# Substitutions in a minibinder against a bacterial deaminase domain protein

The target is a bacterial CMP/dCMP-type deaminase domain-containing protein.

Target sequence: MNKQTKENLIRRAMDEAEKGIKKSNSPFGAILTDKKGSIVEVAHNTSKTDCDPTAHAEINLLRKAGKKYKTRVLEEYCLFSNAESCSMCMSAAIKAGITFFYFGAPSEKSMDPYVTVFDLAKKSKRKLHIETGILKKECMEQIKRGRNKLLK

Starting binder sequence: SLSFVFDFSGDILDIKLEDDDEEDDSPEAQAERRAYFFEKAREAGFDGSDEEIEAEYRRAFANQ

Computed backbone of the complex, before any changes:
């Protein structure tokens, strides 16, 4: 998958994040693709609007894809998000069999629990591919803007 | 961006500096890129020495 395709897909995750931001949800989006980069599913955080603390972009994404394909196994897909996933989401994606991960913004040290995608990759029994920092500055700026909106 | 490949035991097989659009070649920008690479390599559990990480950074940067 070439650089331009990966950047375009992170921009699509940012577009999803924007939809959640407009509804005062946390500023995160996620995209599921095949190995060629064709979009299969999209999702964003809905934890405030759904009153569900687990309704993160990646969790919503995995649930939608599982329903669409009538399967709990998503090995053939790549996950894109505008931010490195929290431990809940990364663990869920690994359990679904995803092995290709593409992220924008890094985890913040204030994250609780502080368990990174790399901590979980070291504990996985699968060969994992993780790329991070795709459009890093743009993703970080979006997340900061979205968080500031939540404080108002 | 940086890419990492983890094997079935959770060990790092590969660290790669992907093609970046860094346009600022100032000493401050170079130091920031290097610091980011070191931080992420350590976060990912690269257990090599600082010299080994430095060598990996230099190979990755030179290949851009």
């Amino acid at each position: 998958m070439n650089k331009q395709t990966k950047e375009n897909l992170i921009r699509r995750a940012m577009d999803e994040a924007e939809k959640g931001i407009k509804k005062s949800n946390s500023p995160f989006g996620a995209i599921l693709t095949d190995k060629k980069g064709s979009i299969v599913e999209v999702a964003h955080n809905t934890s405030k609007t759904d009153c569900d603390p687990t309704a993160h972009a990646e969790i919503n994404l995995l649930r939608k894809a599982g329903k669409k394909y009538k399967t709990r196994v998503l090995e053939e897909y790549c996950l894109f998000s505008n931010a490195e996933s929290c431990s809940m989401c990364m663990s869920a994606a690994i359990k679904a069999g995803i092995t290709f991960f593409y992220f924008g913004a890094p985890s913040e040290k204030s994250m609780d629990p502080y368990v990174t995608v790399f901590d979980l990759a070291k504990k996985s029994k699968r060969k994992l591919h993780i790329e991070t920092g795709i459009l890093k500055k743009e993703c970080m700026e979006q997340i900061k803007r979205g968080r500031n909106k939540l404080l108002k | 961006s940086l890419s990492f490949v983890f094997d079935f035991s959770g060990d790092i097989l590969d660290i790669k500096l992907e093609d970046d659009d860094e346009e600022d070649d100032s000493p401050e920008a170079q130091a920031e890129r290097r610091a980011y690479f070191f931080e992420k390599a350590r976060e990912a559990g690269f257990d090599g020495s600082d010299e080994e990480i430095e060598a990996e950074y230099r190979r990755a940067f030179a290949n851009q």

All structures and outcomes here come from computer prediction, and none is an experimental measurement.

## 1. Phe8→Glu

This variant comes out ahead of the starting design in the prediction. Binder Phe8, in a loop after the first strand, lies against target Arg126 and Lys127, whereas Glu8 lies against target Lys125 and Arg126. A salt bridge between binder Glu39 and target Lys109 disappears. This basic loop may accommodate a flexible acidic side chain better than an aromatic ring, although Glu8 forms no salt bridge. The variant becomes the reference, the design on which subsequent variants are built and against which they are compared.

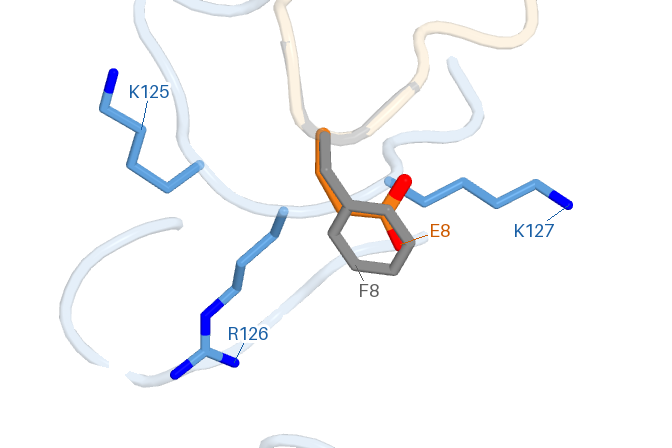
Phe8→Glu beside target Lys125, Arg126 and Lys127, with the old side chain in gray, the new one in orange and target residues in blue. These views use one predicted model apiece and draw its polar contacts as dashes; the discussion ignores those that don't recur across predictions.

## 2. Asp21→Ser

The predicted effect is neutral. Binder Asp21, a loop residue, rests against target Lys3 but also sits near the like charge of target Glu7. Serine removes that pairing and only grazes the lysine. The two changes may cancel, or both may be minor. The reference stays.

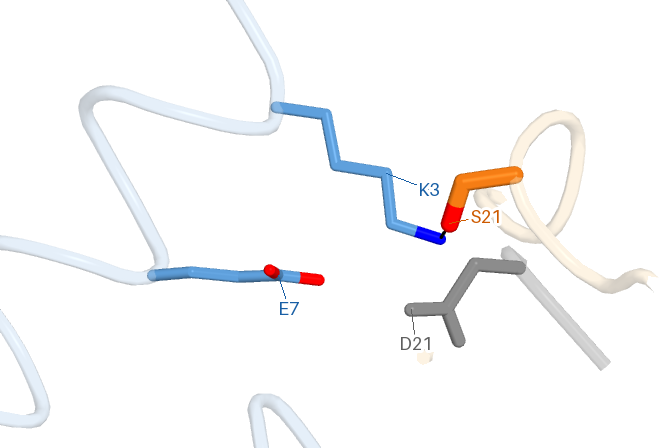
Asp21→Ser with target Lys3 and Glu7.

## 3. Tyr36→Gln

The substitution is predicted to impair binding and is not kept. Tyr36, on the binder's helix, leans on target Lys136, which glutamine hardly reaches. Binder Glu32 also loses its salt bridge to target Lys137. The broad ring probably offers a packing surface that a narrower polar side chain cannot replace.

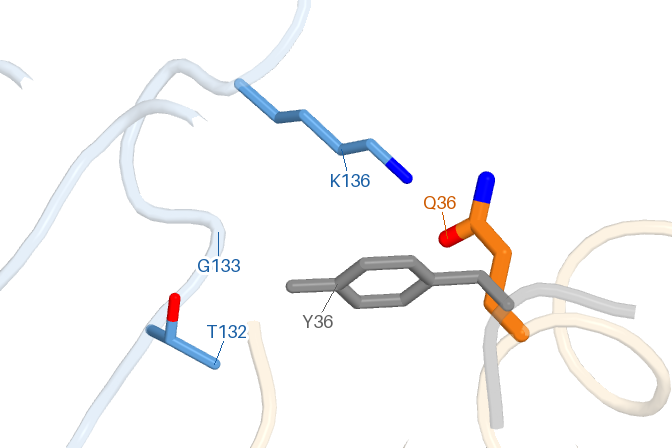
Tyr36→Gln with target Thr132, Gly133 and Lys136.

## 4. Glu18→Arg and Tyr36→Ala

The pair gives a large predicted loss, and the binder can no longer be placed reliably on the target. In the reference, Glu18 on the binder's second strand touches target Glu131 despite their shared charge, and binder Tyr36 meets target Lys136. Removal of the ring is a plausible cause, given variant 3, but this variant cannot separate it from the charge reversal. Both substitutions are discarded.

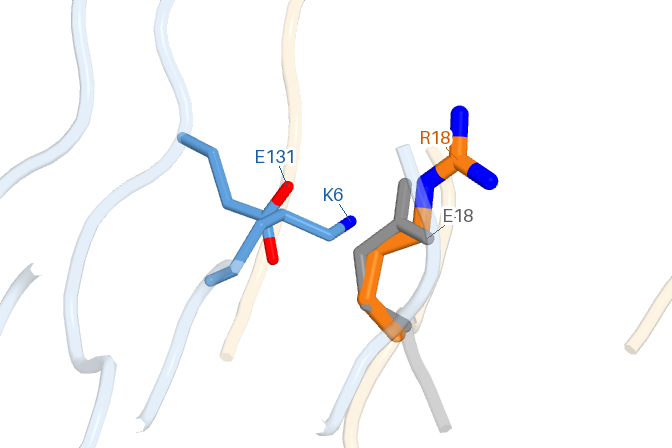
Glu18→Arg with target Lys6 and Glu131.

## 5. Phe4→Glu

This variant ranks far worse and is dropped. Phe4, in the binder's first strand, sits against target Phe118 while its backbone hydrogen-bonds to target Ile130. With glutamate, no dependable complex emerges. The likely reason is the loss of a large aromatic contact, compounded by a charge placed against a nonpolar surface.

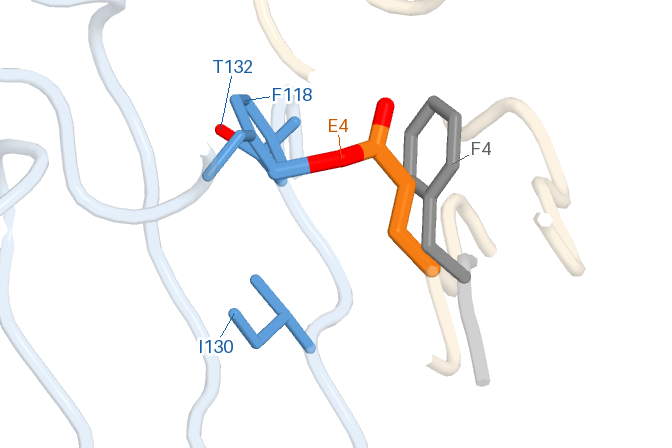
Phe4→Glu with target Phe118, Ile130 and Thr132.

## 6. Val5→Thr and Glu43→Gln

The prediction is essentially unchanged. Val5, in the binder's first strand, touches target Lys127 and His129; threonine keeps the lysine contact and hydrogen-bonds to the histidine. On the binder's helix, Gln43 removes the like-charge pairing with target Glu84, stays against target Phe118, and exchanges contact with target Thr116 for a hydrogen bond to target Tyr114. Binder Leu13 also reaches target Lys127. The added hydrogen bonds bring no net benefit, perhaps because these polar groups are equally well served by water, and the reference is retained.

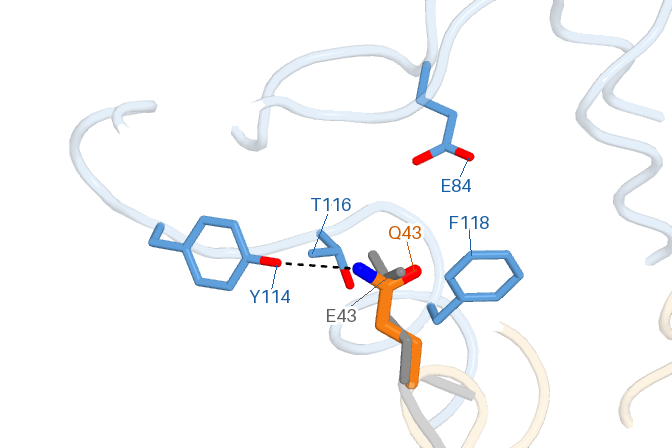
Glu43→Gln with target Glu84, Tyr114, Thr116 and Phe118.

## 7. Ser26→Thr

The variant ranks level with the reference and is not adopted. Neither side chain at this binder loop position makes lasting contact with the target, so an extra methyl group has little to act on.

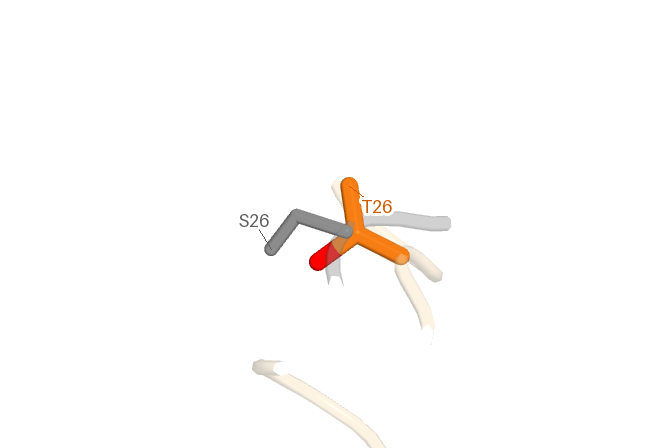
Ser26→Thr, with no target residue near enough to be drawn.

## 8. Leu2→Val and Asp20→Ala

Together these substitutions are predicted to improve binding. Val2 preserves the backbone hydrogen bond from the binder's first strand to target Thr132. In the binder loop, Asp20 only brushes target Lys3, and alanine has no persistent contact. The new interactions arise elsewhere: binder Tyr36 now touches target Pro106 and Thr132 and hydrogen-bonds to the latter.

Valine's preference for strands may steady the pairing with the target, but neither substitution is tested alone, so neither can be given the credit. Both enter the new reference.

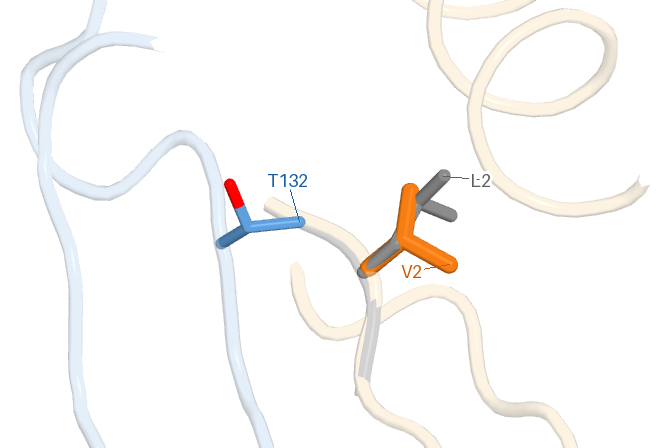
Leu2→Val with target Thr132.

## 9. Gly10→Ala

Alanine comes out behind in the prediction and is not carried forward. Gly10, in a binder loop, skims target Ala121, Lys122 and Ser124. Ala10 makes firmer contact with target Lys122, binder Glu43 gains a backbone hydrogen bond to that residue, and binder Glu32 forms a salt bridge with target Lys136. However, binder Glu8 loses contact with target Arg126. The loop may need glycine's small size or backbone freedom to sit properly.

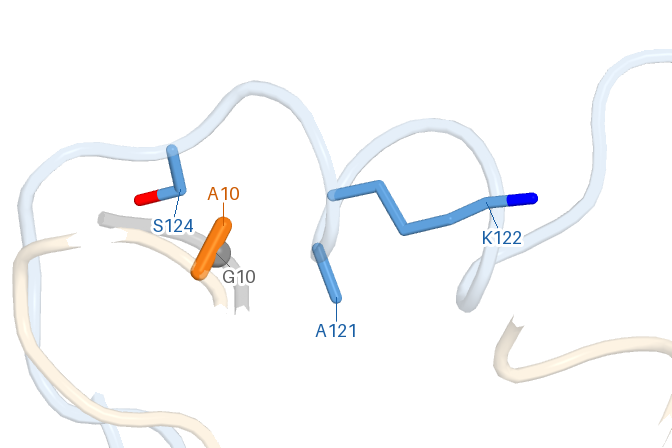
Gly10→Ala with target Ala121, Lys122 and Ser124.

## 10. Glu43→Pro

The predicted effect is strongly negative. Binder Glu43 rests on target Phe118, close to target Glu84, whereas proline only grazes target Phe118 and Lys122. Binder Tyr36 loses its packing with target Pro106 and Thr132, and its hydrogen bond moves to that threonine's backbone. Proline lacks the amide hydrogen used in helical hydrogen bonding, so distortion of the helix probably outweighs any relief of charge repulsion. The reference stands.

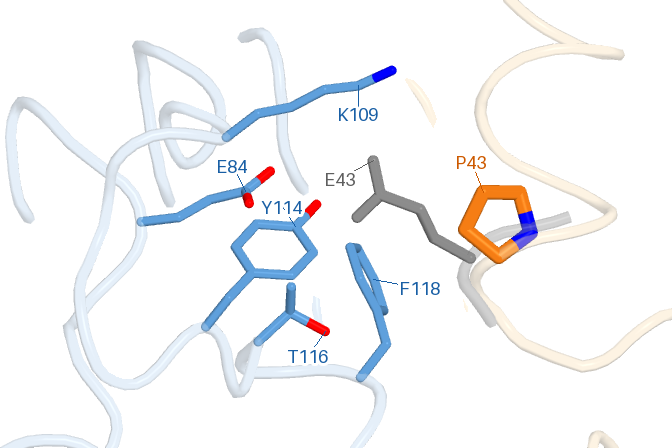
Glu43→Pro with target Glu84, Lys109, Tyr114, Thr116 and Phe118.

## 11. Phe6→Tyr and Ala44→Trp

This pair falls far behind in the prediction and is rejected. In the binder's first strand, Tyr6 keeps the contacts of Phe6 with target Phe118, Ala121 and Ile130 and the backbone hydrogen bond to target Leu128, and it adds contact with target Lys122. On the helix, Trp44 touches target Phe118 as alanine does. Binder Tyr36 separates from target Pro106 and Thr132.

These contacts say little about why the loss is so large. Tryptophan may crowd the site, or the tyrosine hydroxyl may suit its nonpolar surroundings poorly.

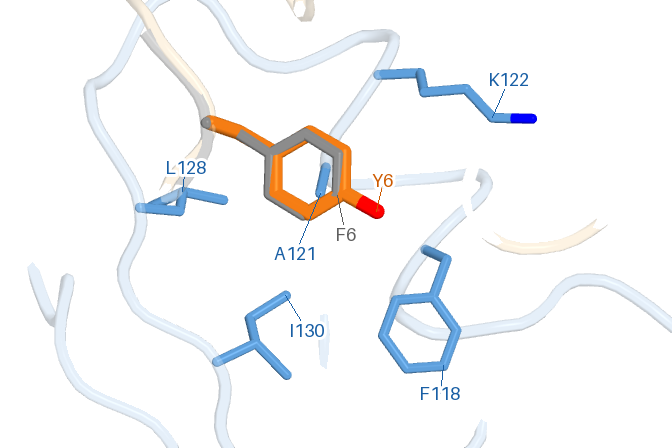
Phe6→Tyr with target Phe118, Ala121, Lys122, Leu128 and Ile130.

## 12. Glu8→Leu and Glu22→Gly

The two loop substitutions produce no clear predicted change. Binder Leu8 lies against target Arg126 and Lys127 instead of Lys125 and Arg126, and binder Gly22 gives up a salt bridge to target Lys3. Binder Glu18 loses its salt bridge to target Lys6, while binder Tyr36 loses its contact with target Pro106 and its hydrogen bond to target Thr132. Unless the substitutions offset each other, these interactions and the charge at position 8 appear dispensable. The reference is unchanged.

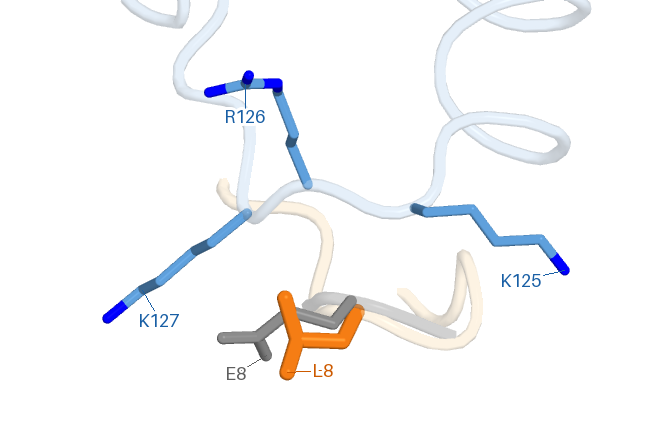
Glu8→Leu with target Lys125, Arg126 and Lys127.

## 13. Val2→Lys and Phe6→Met

A large predicted loss follows, with no trustworthy binding geometry. Both positions belong to the binder's first strand, where their backbones pair with target Thr132 and Leu128, respectively. Methionine may fail to cover target Phe118, Ala121 and Ile130 as the ring does, or lysine may unsettle the start of the strand. The effects cannot be separated, and neither substitution is kept.

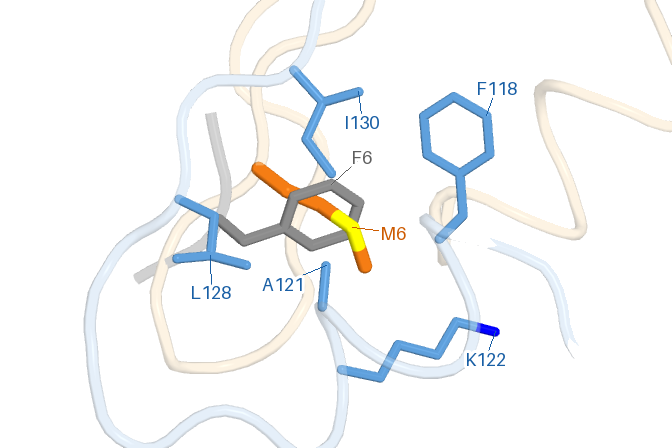
Phe6→Met with target Phe118, Ala121, Lys122, Leu128 and Ile130.

## 14. Gly10→Gln and Glu22→Trp

The variant ranks far worse, and its position on the target is uncertain. It replaces the binder loop glycine next to target Ala121, Lys122 and Ser124, and removes the salt bridge from binder Glu22 to target Lys3. Variant 12 tolerates losing that bridge, whereas even alanine is unfavorable at position 10. Gln10 is therefore the likelier cause, although the bulky tryptophan may contribute. The pair is set aside.

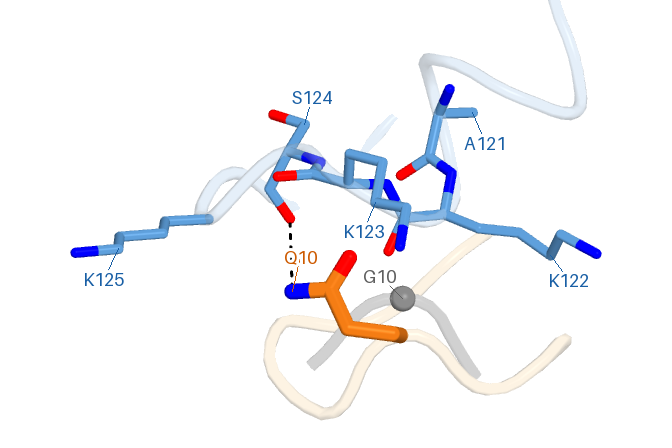
Gly10→Gln with target Ala121, Lys122, Lys123, Ser124 and Lys125.

## 15. Ser1→Gln and Glu8→Tyr

These substitutions are predicted to impair binding severely, leaving no credible arrangement of the complex. In the reference, binder Ser1 hydrogen-bonds to target Glu131 and nestles against target Gly133 and Ile134, while binder Glu8 touches target Lys125 and Arg126. Glutamine may be too long for the first site, and tyrosine returns a ring to the second. The starting design forms a complex with a ring there, which casts some suspicion on Gln1 without isolating it. Neither is adopted.

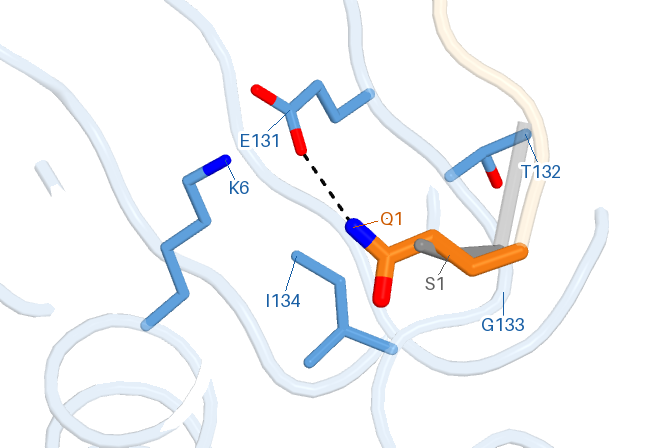
Ser1→Gln with target Lys6, Glu131, Thr132, Gly133 and Ile134.

## 16. Ala44→Leu

Leucine comes out far behind in the prediction and is discarded. Like alanine at this binder helix position, it touches target Phe118, and it adds a backbone hydrogen bond to target Lys122. Binder Glu22 gains packing with target Lys3, but binder Tyr36 loses its contacts with target Pro106 and Thr132. Together with variant 11, this suggests that space at position 44 is limited and that a larger side chain shifts the helix.

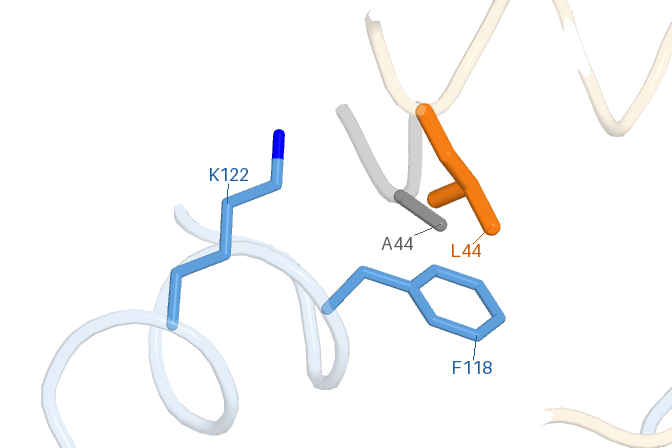
Ala44→Leu with target Phe118 and Lys122.

## 17. Ser3→Gly and Tyr36→Asp

The predicted effect is negative. Ser3, in the binder's first strand, rests against target Glu131, whereas glycine makes only faint contact with target Ile130 and Glu131. Binder Asp36 forms a salt bridge with target Lys136 but gives up the ring's packing with target Pro106, Thr132, Gly133 and Lys136, along with the hydrogen bond to the threonine. An ion pair may be a poor exchange for that surface, and glycine may also loosen the strand. The reference remains in place.

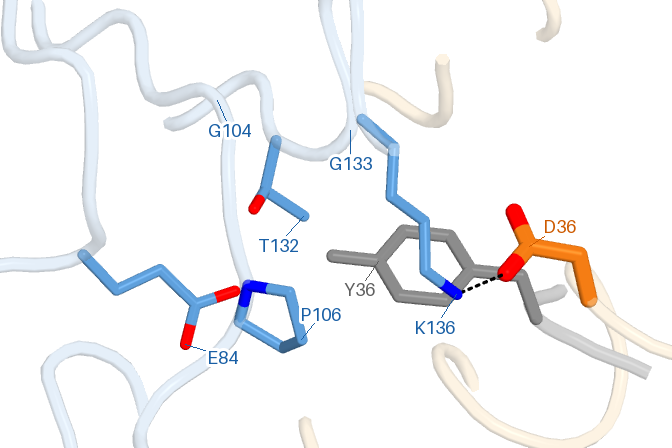
Tyr36→Asp with target Glu84, Gly104, Pro106, Thr132, Gly133 and Lys136.

## 18. Ser1→Glu and Phe4→Leu

This combination ranks far worse and yields no reliable complex. Glu1 puts a negative charge where binder Ser1 hydrogen-bonds to target Glu131, and binder Leu4 removes the ring that meets target Phe118. Either could disturb the strand pairing, and both positions feature in earlier large losses. Neither substitution is retained.

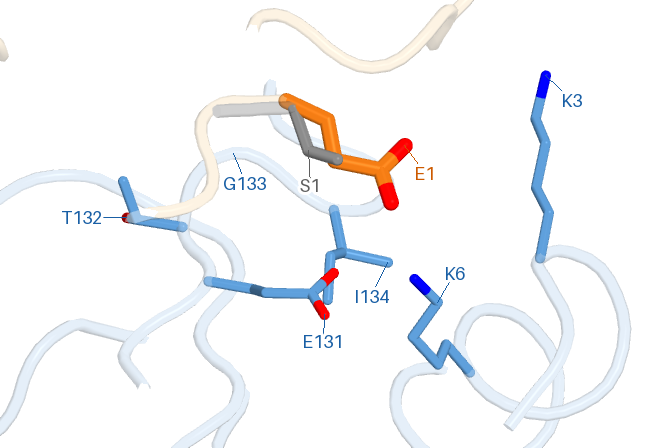
Ser1→Glu with target Lys3, Lys6, Glu131, Thr132, Gly133 and Ile134.

## 19. Glu18→Arg and Asp21→Ser

The pair gives a predicted gain and becomes the reference. Binder Arg18 stays against target Glu131, ending the like-charge pairing there but giving up the salt bridge to target Lys6. Binder Asp19 takes over that bridge and touches target Lys3, although it now lies near target Glu131 itself. Binder position 21 has no stable contact before or after. Binder Tyr36 loses its contacts with target Pro106 and Thr132, so these are evidently not required for a favorable prediction.

Asp21→Ser alone is neutral in variant 2, which points tentatively to Arg18 and a better charge match, though the background differs. The result also suggests that Tyr36→Ala drives the loss in variant 4.

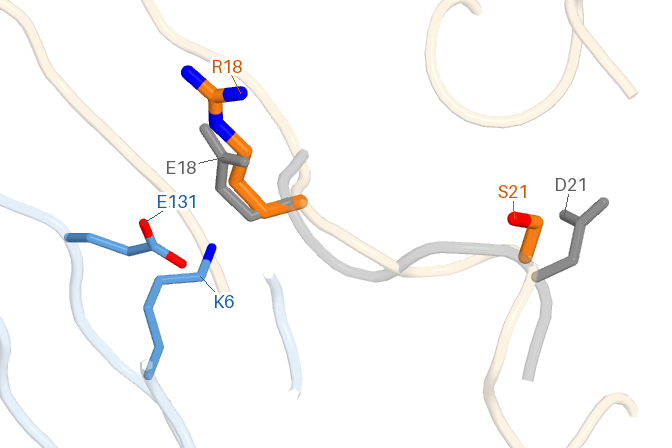
Glu18→Arg and Asp21→Ser with target Lys6 and Glu131.

## Final design

Variant 19 is the best design overall. It carries Leu2→Val, Phe8→Glu, Glu18→Arg, Asp20→Ala and Asp21→Ser, ranks far better than the starting design, and has a confidently predicted interface.

Final binder sequence: SVSFVFDESGDILDIKLRDASEEDDSPEAQAERRAYFFEKAREAGFDGSDEEIEAEYRRAFANQ

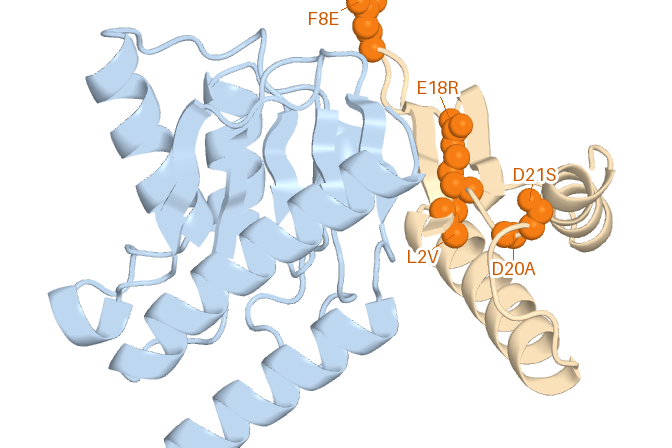
The final complex, with the target in pale blue, the binder in pale orange and the side chains that differ from the start as orange spheres.

## What the predictions favor for this target

The predictions favor a binder strand that pairs through its backbone at positions 2, 4 and 6 with target Thr132, Ile130 and Leu128. Binder Phe4 and Phe6 cover the nonpolar patch around target Phe118. Every variant that replaces either ring suffers a large predicted loss, although only Phe4→Glu is tested alone. The favored strand begins with a small polar Ser1 beside target Glu131, followed by Val2 and Ser3.

On the binder's helix, the predictions favor an aromatic Tyr36 against target Lys136 and a small Ala44 against target Phe118. Binder Lys40 and Glu32 form salt bridges with target Glu84 and Lys137 in the final model, but neither is varied. At the edges, the favored binder residues are Gly10, a non-aromatic side chain such as glutamate at position 8 beside the target's basic loop and, tentatively, Arg18 beside target Glu131. Binder loop positions 21 and 26 tolerate the small substitutions tried.

The predictions argue against a charge at binder position 4, proline at 43, bulk at 44, any side chain at 10 and removal of the ring at 36. Additional hydrogen bonds or salt bridges do not reliably improve the ranking, and preserving the strand pairing and close aromatic fit appears to matter more.